# Reading the interface between a helical minibinder and a bacterial glyoxalase

The starting design is a helical minibinder of 85 residues that lays its second helix against the strands and neighbouring loops of a bacterial glyoxalase. All structures here are computed, and every effect on binding is judged from those models, not measured.

Target: MSKPSARPGTIGWVDLTGPNAGTLKDFYAAVVGWQAEAVPVDDHQDYAVGPPGADPVAGICHDLPPNQGLPAQWLIYIHVLDLDAAVRACLDHGGEVLRPAQSEQAPRFAVIRDPVGAVCALYQADPLQTQQAGDTT

Starting binder: RALRDVPALRELYPALAPLRAGQQRYIRPLSTFGYYLERYDPDDPESVARMRRLVRGNREIVRRHFPSSRRYRRVERLFREVLGE

Computed backbone of the complex, before any changes:
């Protein structure tokens, strides 16, 4: 996948959430050979993980506030343009919201379950605008 | 007296999203920052201490992993303003 700004519908990141991120990152180091880099979050560390010498491919995160209760599974982040609209569409089509967005401003995410029980996150990277005006850098 | 400049703090959070490459790595440090920013109480020492840790942690991630650009320079100025540097 290229590195341009996120298109709606792409998978932009992956996190695993669990009760002890340190133990989990050691597990995956042994199983798949990932290296881990500590990532400061509040008063603890999560981990960015991936092959040695490469950019990280995923996060391994503690289930600490505000992320308590997230399911202990690999959670892909699917990018959406308008999170509130996507959540409403999820509900209208037989899904459920396991965790609503915790912030009103982008970037923010919600965790959903689809009608067959699969779990993912919906992530809004940019503030909602009438047509997603581009950055002209 | 850390983090008394609430307007700069509130500018910092939305400035971080466009800085990132298309994969939007390191989502949790940023989402946690946003969560506590919306609940920030500059008169509560525990709220201030947590916000300082979150701002410093996000700054370190930006410095390590998001190469210099015009957006990086703007965000770095905001970090300096917020932290009183």

On helix 2, binder I27 rests among target W13, Y77, F109 and Y123, while R28 forms a salt bridge with target D15 and hydrogen bonds to T17 and Y77. From helix 3, R50 and R53 pair with target D42, and R64 with target E37. Helix 1 touches the target around P107.

Substitutions always refer to the binder. Each variant is built on and compared with the reference, the best design so far, initially the starting one.

## G22Y + R53N + G57M

This variant is predicted to bind far worse. Y22 reaches target K3 and M57 lies against target P40, V41 and D42, but N53 cannot keep the salt bridge to D42. The binder shifts, losing contacts with target V39 and E37. Both the missing charge and the bulk replacing glycine could contribute.

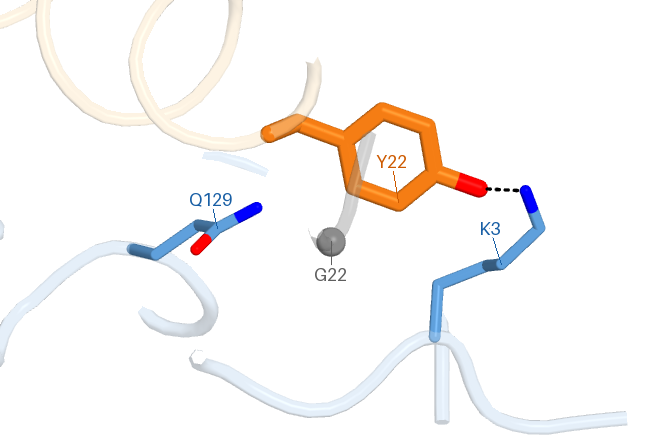
G22Y near target K3 and Q129, with the old binder overlaid on the new pose; in the close-ups, old side chains are gray, new ones orange and target residues blue. Throughout, dashed lines are the polar contacts of just the one model drawn; the text goes by what most predictions agree on, which may be fewer bonds.

## Q24R + E38I + R70K

The model suggests much poorer binding. R24 leaves the glutamine's place against target H79 and Y123, and K70 loses target T137. I38 touches target Q105, but its hydrocarbon side chain cannot replace the hydrogen bond to the target E104 backbone.

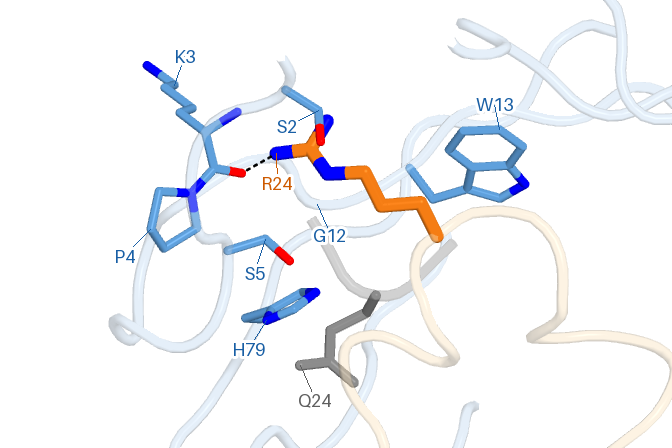
Q24R with target S5, G12, W13 and H79.

## Y13H + I27M + E38D

In the prediction, this binder performs like the reference, which stays. D38 adds hydrogen bonds to target S103 and Q105. Meanwhile H13 leaves target P107, and M27 picks it up but loses target W13 and F109. Gains and losses may cancel.

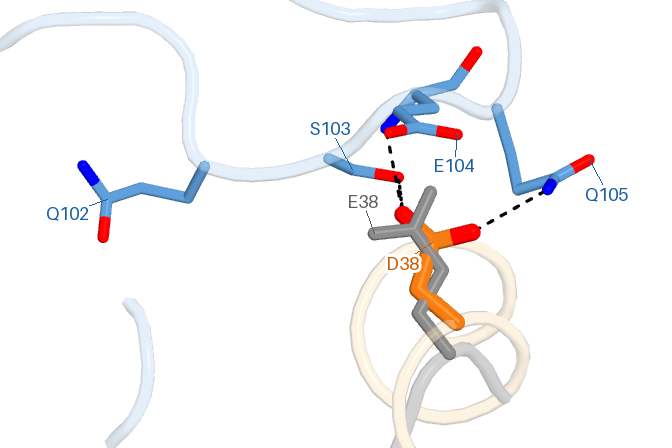
E38D beside target Q102, S103, E104 and Q105.

## R28M + T32Y + R53N

These substitutions make the computed interaction far weaker. Methionine cannot supply the polar bonds of R28 to target D15, T17 and Y77, and instead settles near target V39 and A48. N53 loses target D42. In the shifted pose Y32 hydrogen bonds to target D46 and N67, apparently too little compensation.

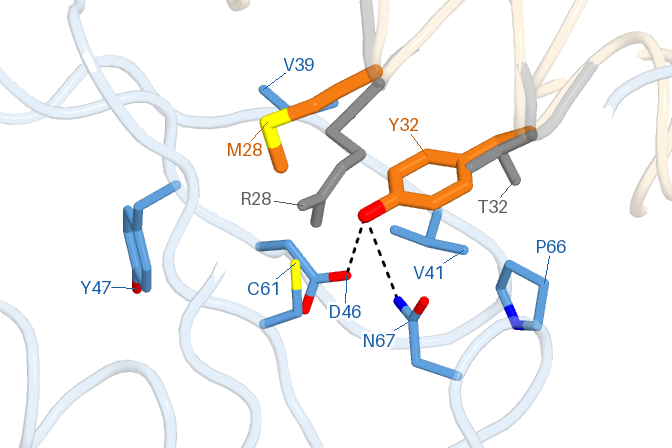
R28M and T32Y with target V39, D46, Y47, C61 and N67, the old binder overlaid on the new pose.

## R39K + I61Y + R71A

With these changes, the binder is expected to hold the target less tightly. Y61 touches target V39 as isoleucine did, so the ring finds no new partner. K39 loses a glancing contact with target Q102, A71 loses target T137, and binder P29 slips off target V41. No single loss stands out.

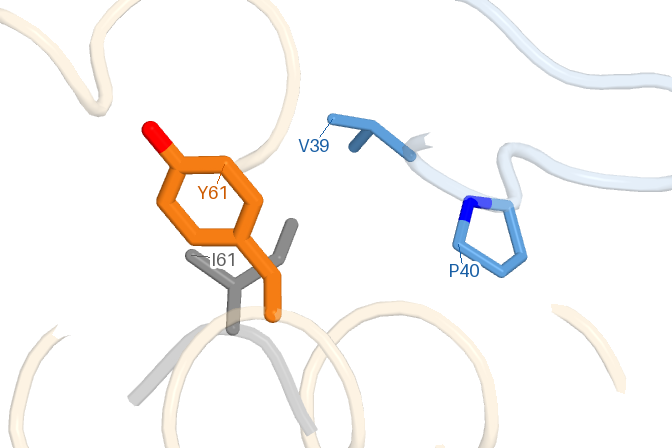
I61Y beside target V39 and P40.

## G22A + H65A + R70L

The predicted outcome is essentially no change, and the reference stays. None of the new side chains holds a steady contact, and the pose shifts. The bond from binder H65 to target E37 and the contact of R70 with target T137 seem dispensable, although new contacts, such as binder R28 against target F109, may mask a cost.

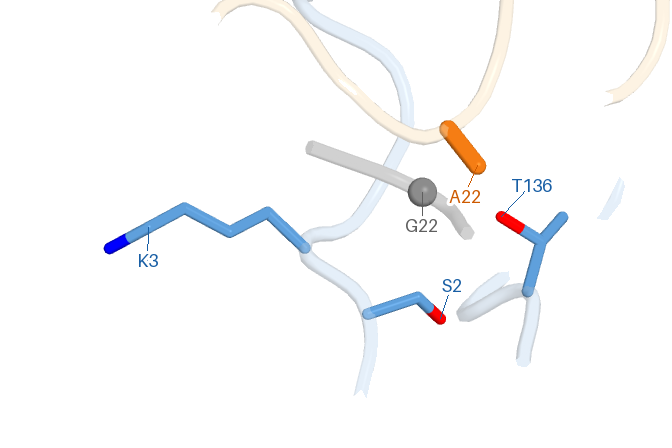
G22A with target S2, K3 and T136, the old binder overlaid on the new pose.

## P18R + Q24P + E38D

This variant is predicted to bind better and becomes the reference. P24 sits against target G12 and H79, and proline may also steady the beginning of helix 2. The shorter acid, D38, hydrogen bonds to target S103 and Q105. R18 has no steady partner. E38D also appeared in a neutral variant, so the credit stays with the combination.

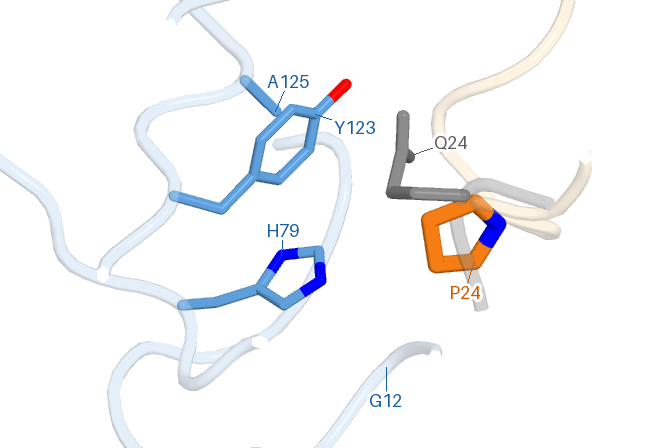
Q24P with target G12, H79, Y123 and A125.

## P24I + R53H + R71V

Modelling suggests far poorer binding and yields no reliable placement, so the new contacts cannot be read. The variant gives up the proline against target G12 and H79 and the arginine paired with target D42. R71 had no steady contact, making it the least likely cause.

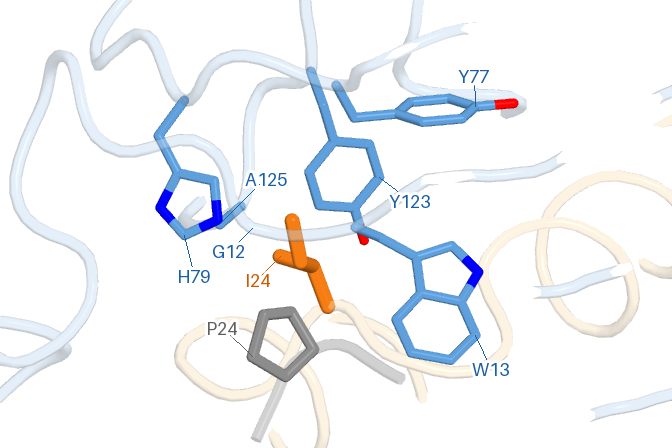
P24I with target G12, W13, H79 and Y123.

## A21I + G22E + L30M

The computed binding matches the reference, which is kept. I21 reaches target D126, E22 finds no lasting partner, and M30 covers target P107 as leucine did. Binder R25 trades target D55 for E37, while Y26 leaves target V39 and A48. The interface seems to rearrange without net gain.

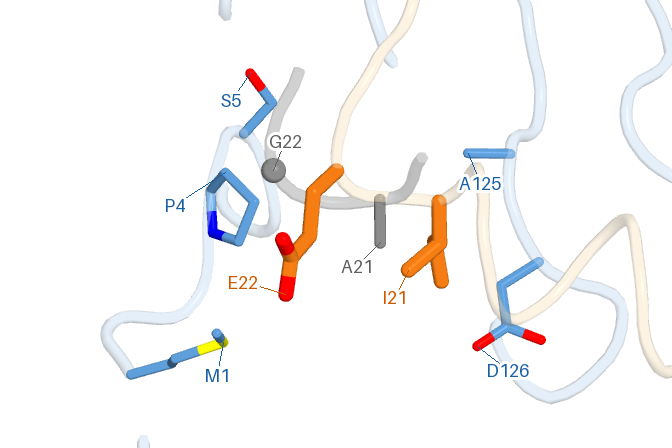
A21I and G22E near target P4, S5, A125 and D126.

## R28H + R50M + R71F

The predicted interaction is far weaker, with no trustworthy pose. The salt bridges from R28 to target D15 and from R50 to target D42 are the likely losses: histidine is shorter and mostly uncharged, and methionine is nonpolar. F71 replaces a residue that had no steady contact.

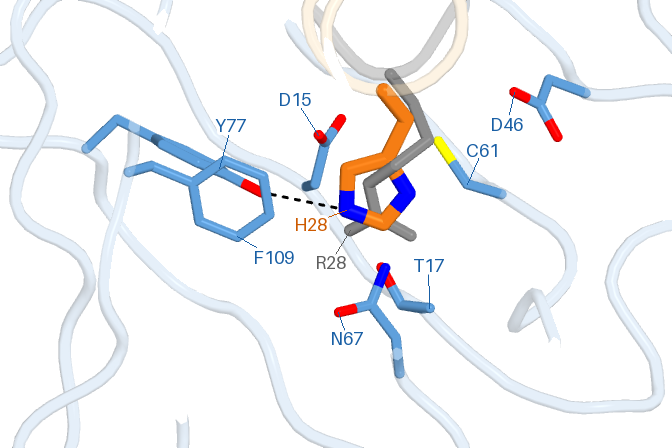
R28H with target D15, T17, C61, N67 and Y77.

## A21K + R25Y + R71W

This binder is expected to hold about as well as before and is not carried forward. None of the new residues engages the target steadily. Y25 gives up target W13 and the salt bridge to D55, and binder D38 loses its bonds to target S103 and Q105. Binder P24 gains target W13 and I27 gains target F109, perhaps compensating.

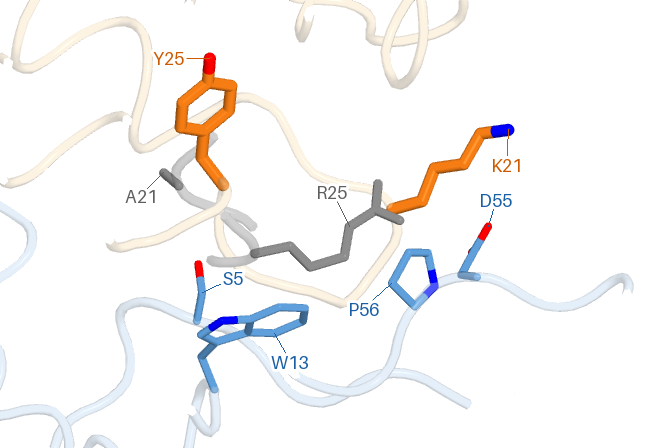
A21K and R25Y with target S5, W13, D55 and P56.

## R25F + R39Q + R53H

The outcome is a large predicted decline. F25 still touches target W13 and H53 still touches target D42, but neither forms a salt bridge. Q39 loses the hydrogen bond that R39 makes to the target Q102 backbone in this reference. Since an aromatic residue at binder position 25 was just tolerated, suspicion falls more on 39 and 53.

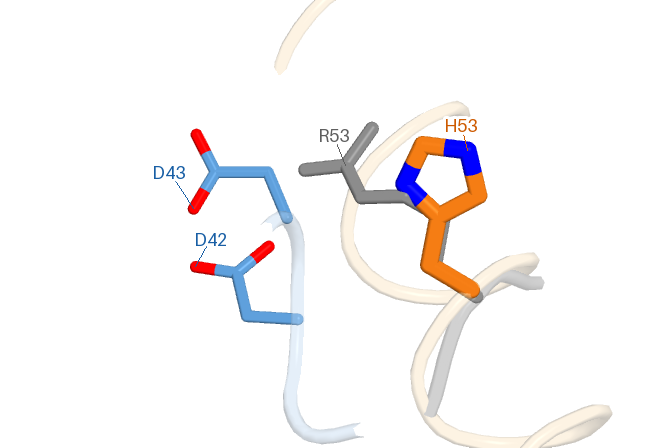
R53H beside target D42 and D43.

## P14R + A21S + P29I

This variant binds better in the model and becomes the reference. The hydroxyl of S21 hydrogen bonds to target D126, a sensible partner for a small polar residue. R14 has no steady contact, and I29 only grazes target V39 and P40. Binder R25 switches from target D55 to E37, though that also happened in a neutral variant. Removing prolines might help the helices, but no single effect is isolated.

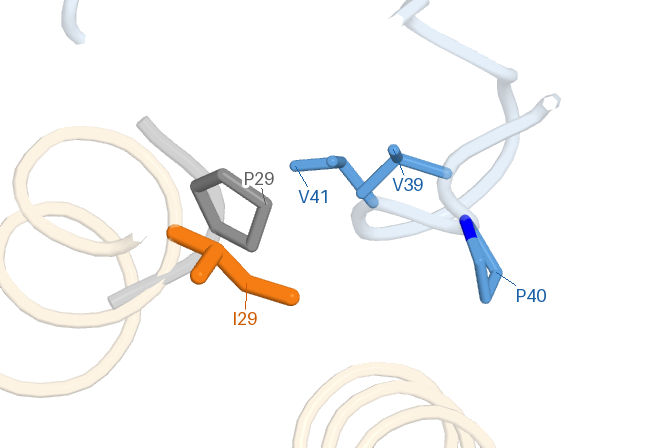
P29I beside target V39, P40 and V41.

## R25Q + S31A + E60Q

The prediction is poorer binding. A31 and Q60 keep their contacts with target F109 and P40, respectively. Q25 retains target W13 but loses P56 and the salt bridge to E37, and binder R64 loses its bond to the target A38 backbone. Arginine at 25 may matter more now that it pairs with E37.

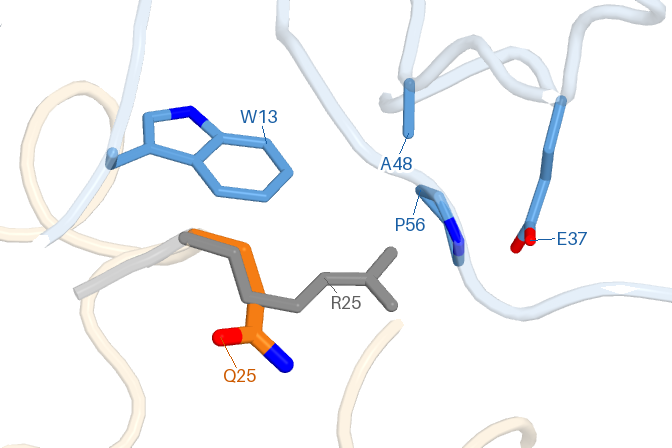
R25Q with target W13, E37, A48 and P56.

## R25Q + Y26F + I27M

This binder falls below the reference in predicted affinity. Q25 again loses target E37 and P56, while position 26 has no steady contact before or after. M27 keeps target P107, F109 and Y123 but loses Y77 and R108. The repeat implicates R25Q, though methionine may also fit less well than branched isoleucine.

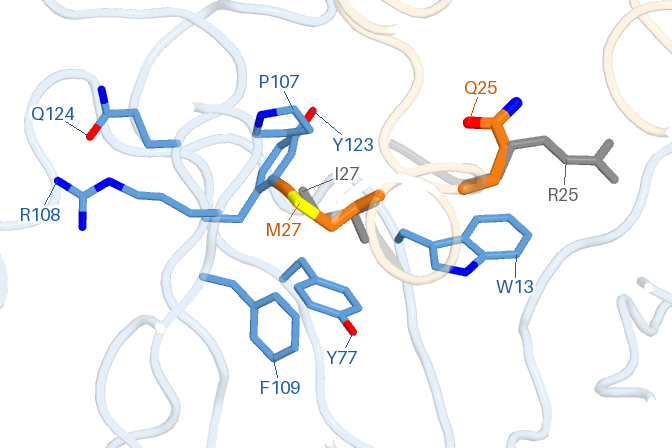
R25Q and I27M with target W13, Y77, P107, F109 and Y123.

## Y36F + R39M + R50A

The modelled interaction is much weaker. Without a hydroxyl, F36 loses the hydrogen bond to the target P65 backbone and lies against target D42 instead. M39 cannot bond to the target Q102 backbone, and A50 cannot pair with D42. Each substitution removes a polar link, so the blame cannot be divided.

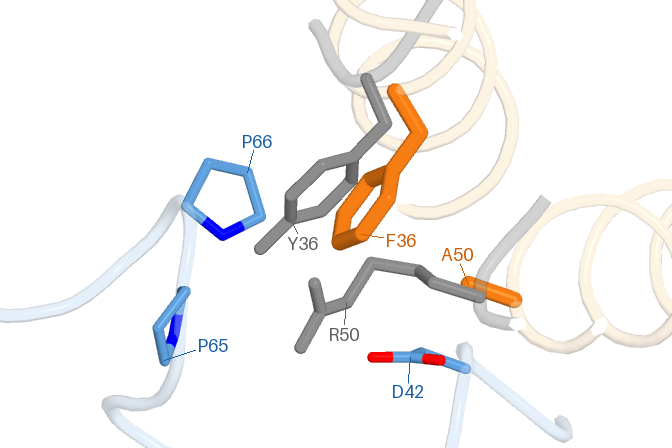
Y36F and R50A with target D42, P65 and P66.

## Y35L + Y36R + R39K

With these substitutions, the binder is expected to bind far less tightly. L35 preserves the packing against target P66 and Q102, but R36 and K39 lose the backbone bonds to target P65 and Q102. R36 pairs with target D42 as the pose shifts, and binder R50 loses its own bridge there. The new arginine may simply compete for an acid that is already served.

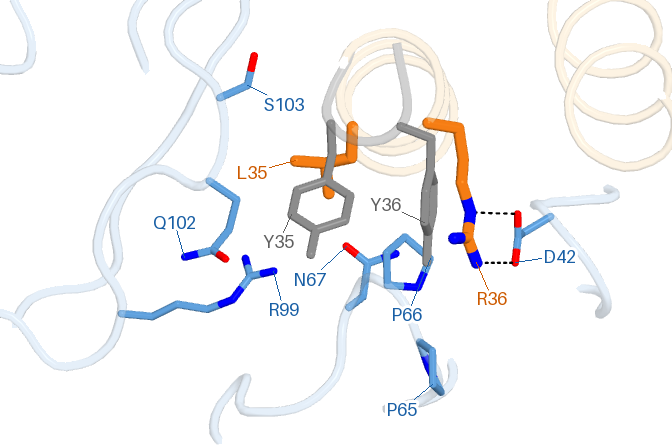
Y35L and Y36R with target D42, P65, P66, Q102 and S103.

## The final design

The best design carries P18R + Q24P + E38D and P14R + A21S + P29I. Its interface is modelled with confidence, and it is predicted to bind far better than the start.

Final binder: RALRDVPALRELYRALARLRSGQPRYIRILSTFGYYLDRYDPDDPESVARMRRLVRGNREIVRRHFPSSRRYRRVERLFREVLGE

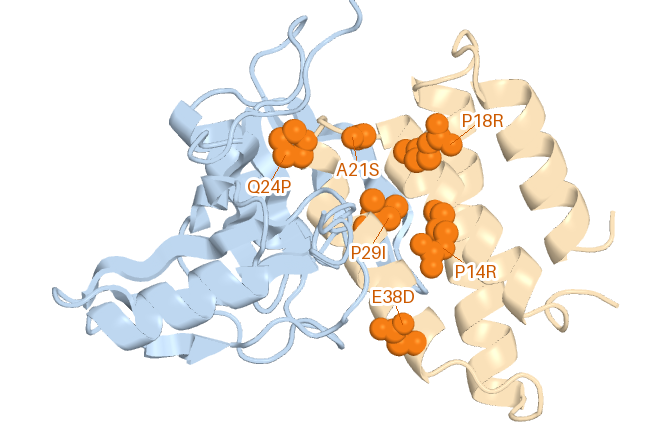
The final complex, target pale blue and binder pale orange, with side chains that differ from the start as orange spheres.

## What this target wants

The predictions favor a nonpolar centre flanked by well-placed arginines, though all substitutions were tested in groups. Binder I27 suits the patch formed by target Y77, P107, F109 and Y123, and methionine there brings no evident gain. R28 serves target D15, T17 and Y77, while R50 and R53 serve target D42. Every variant replacing one of these arginines is predicted to bind far worse.

Around that centre, the models favor binder Y36 and R39 as hydrogen bond donors to the target backbone at P65 and Q102, and R25 when it can reach target E37. The improved designs also bring in compact side chains: P24 against target G12, D38 at target S103 and S21 at target D126. Binder positions 22, 65, 70 and 71 appear more forgiving.

The predictions argue against trading anchoring arginines for neutral residues, assuming lysine can stand in for R39, putting arginine or isoleucine at 24, and crowding another positive charge onto target D42.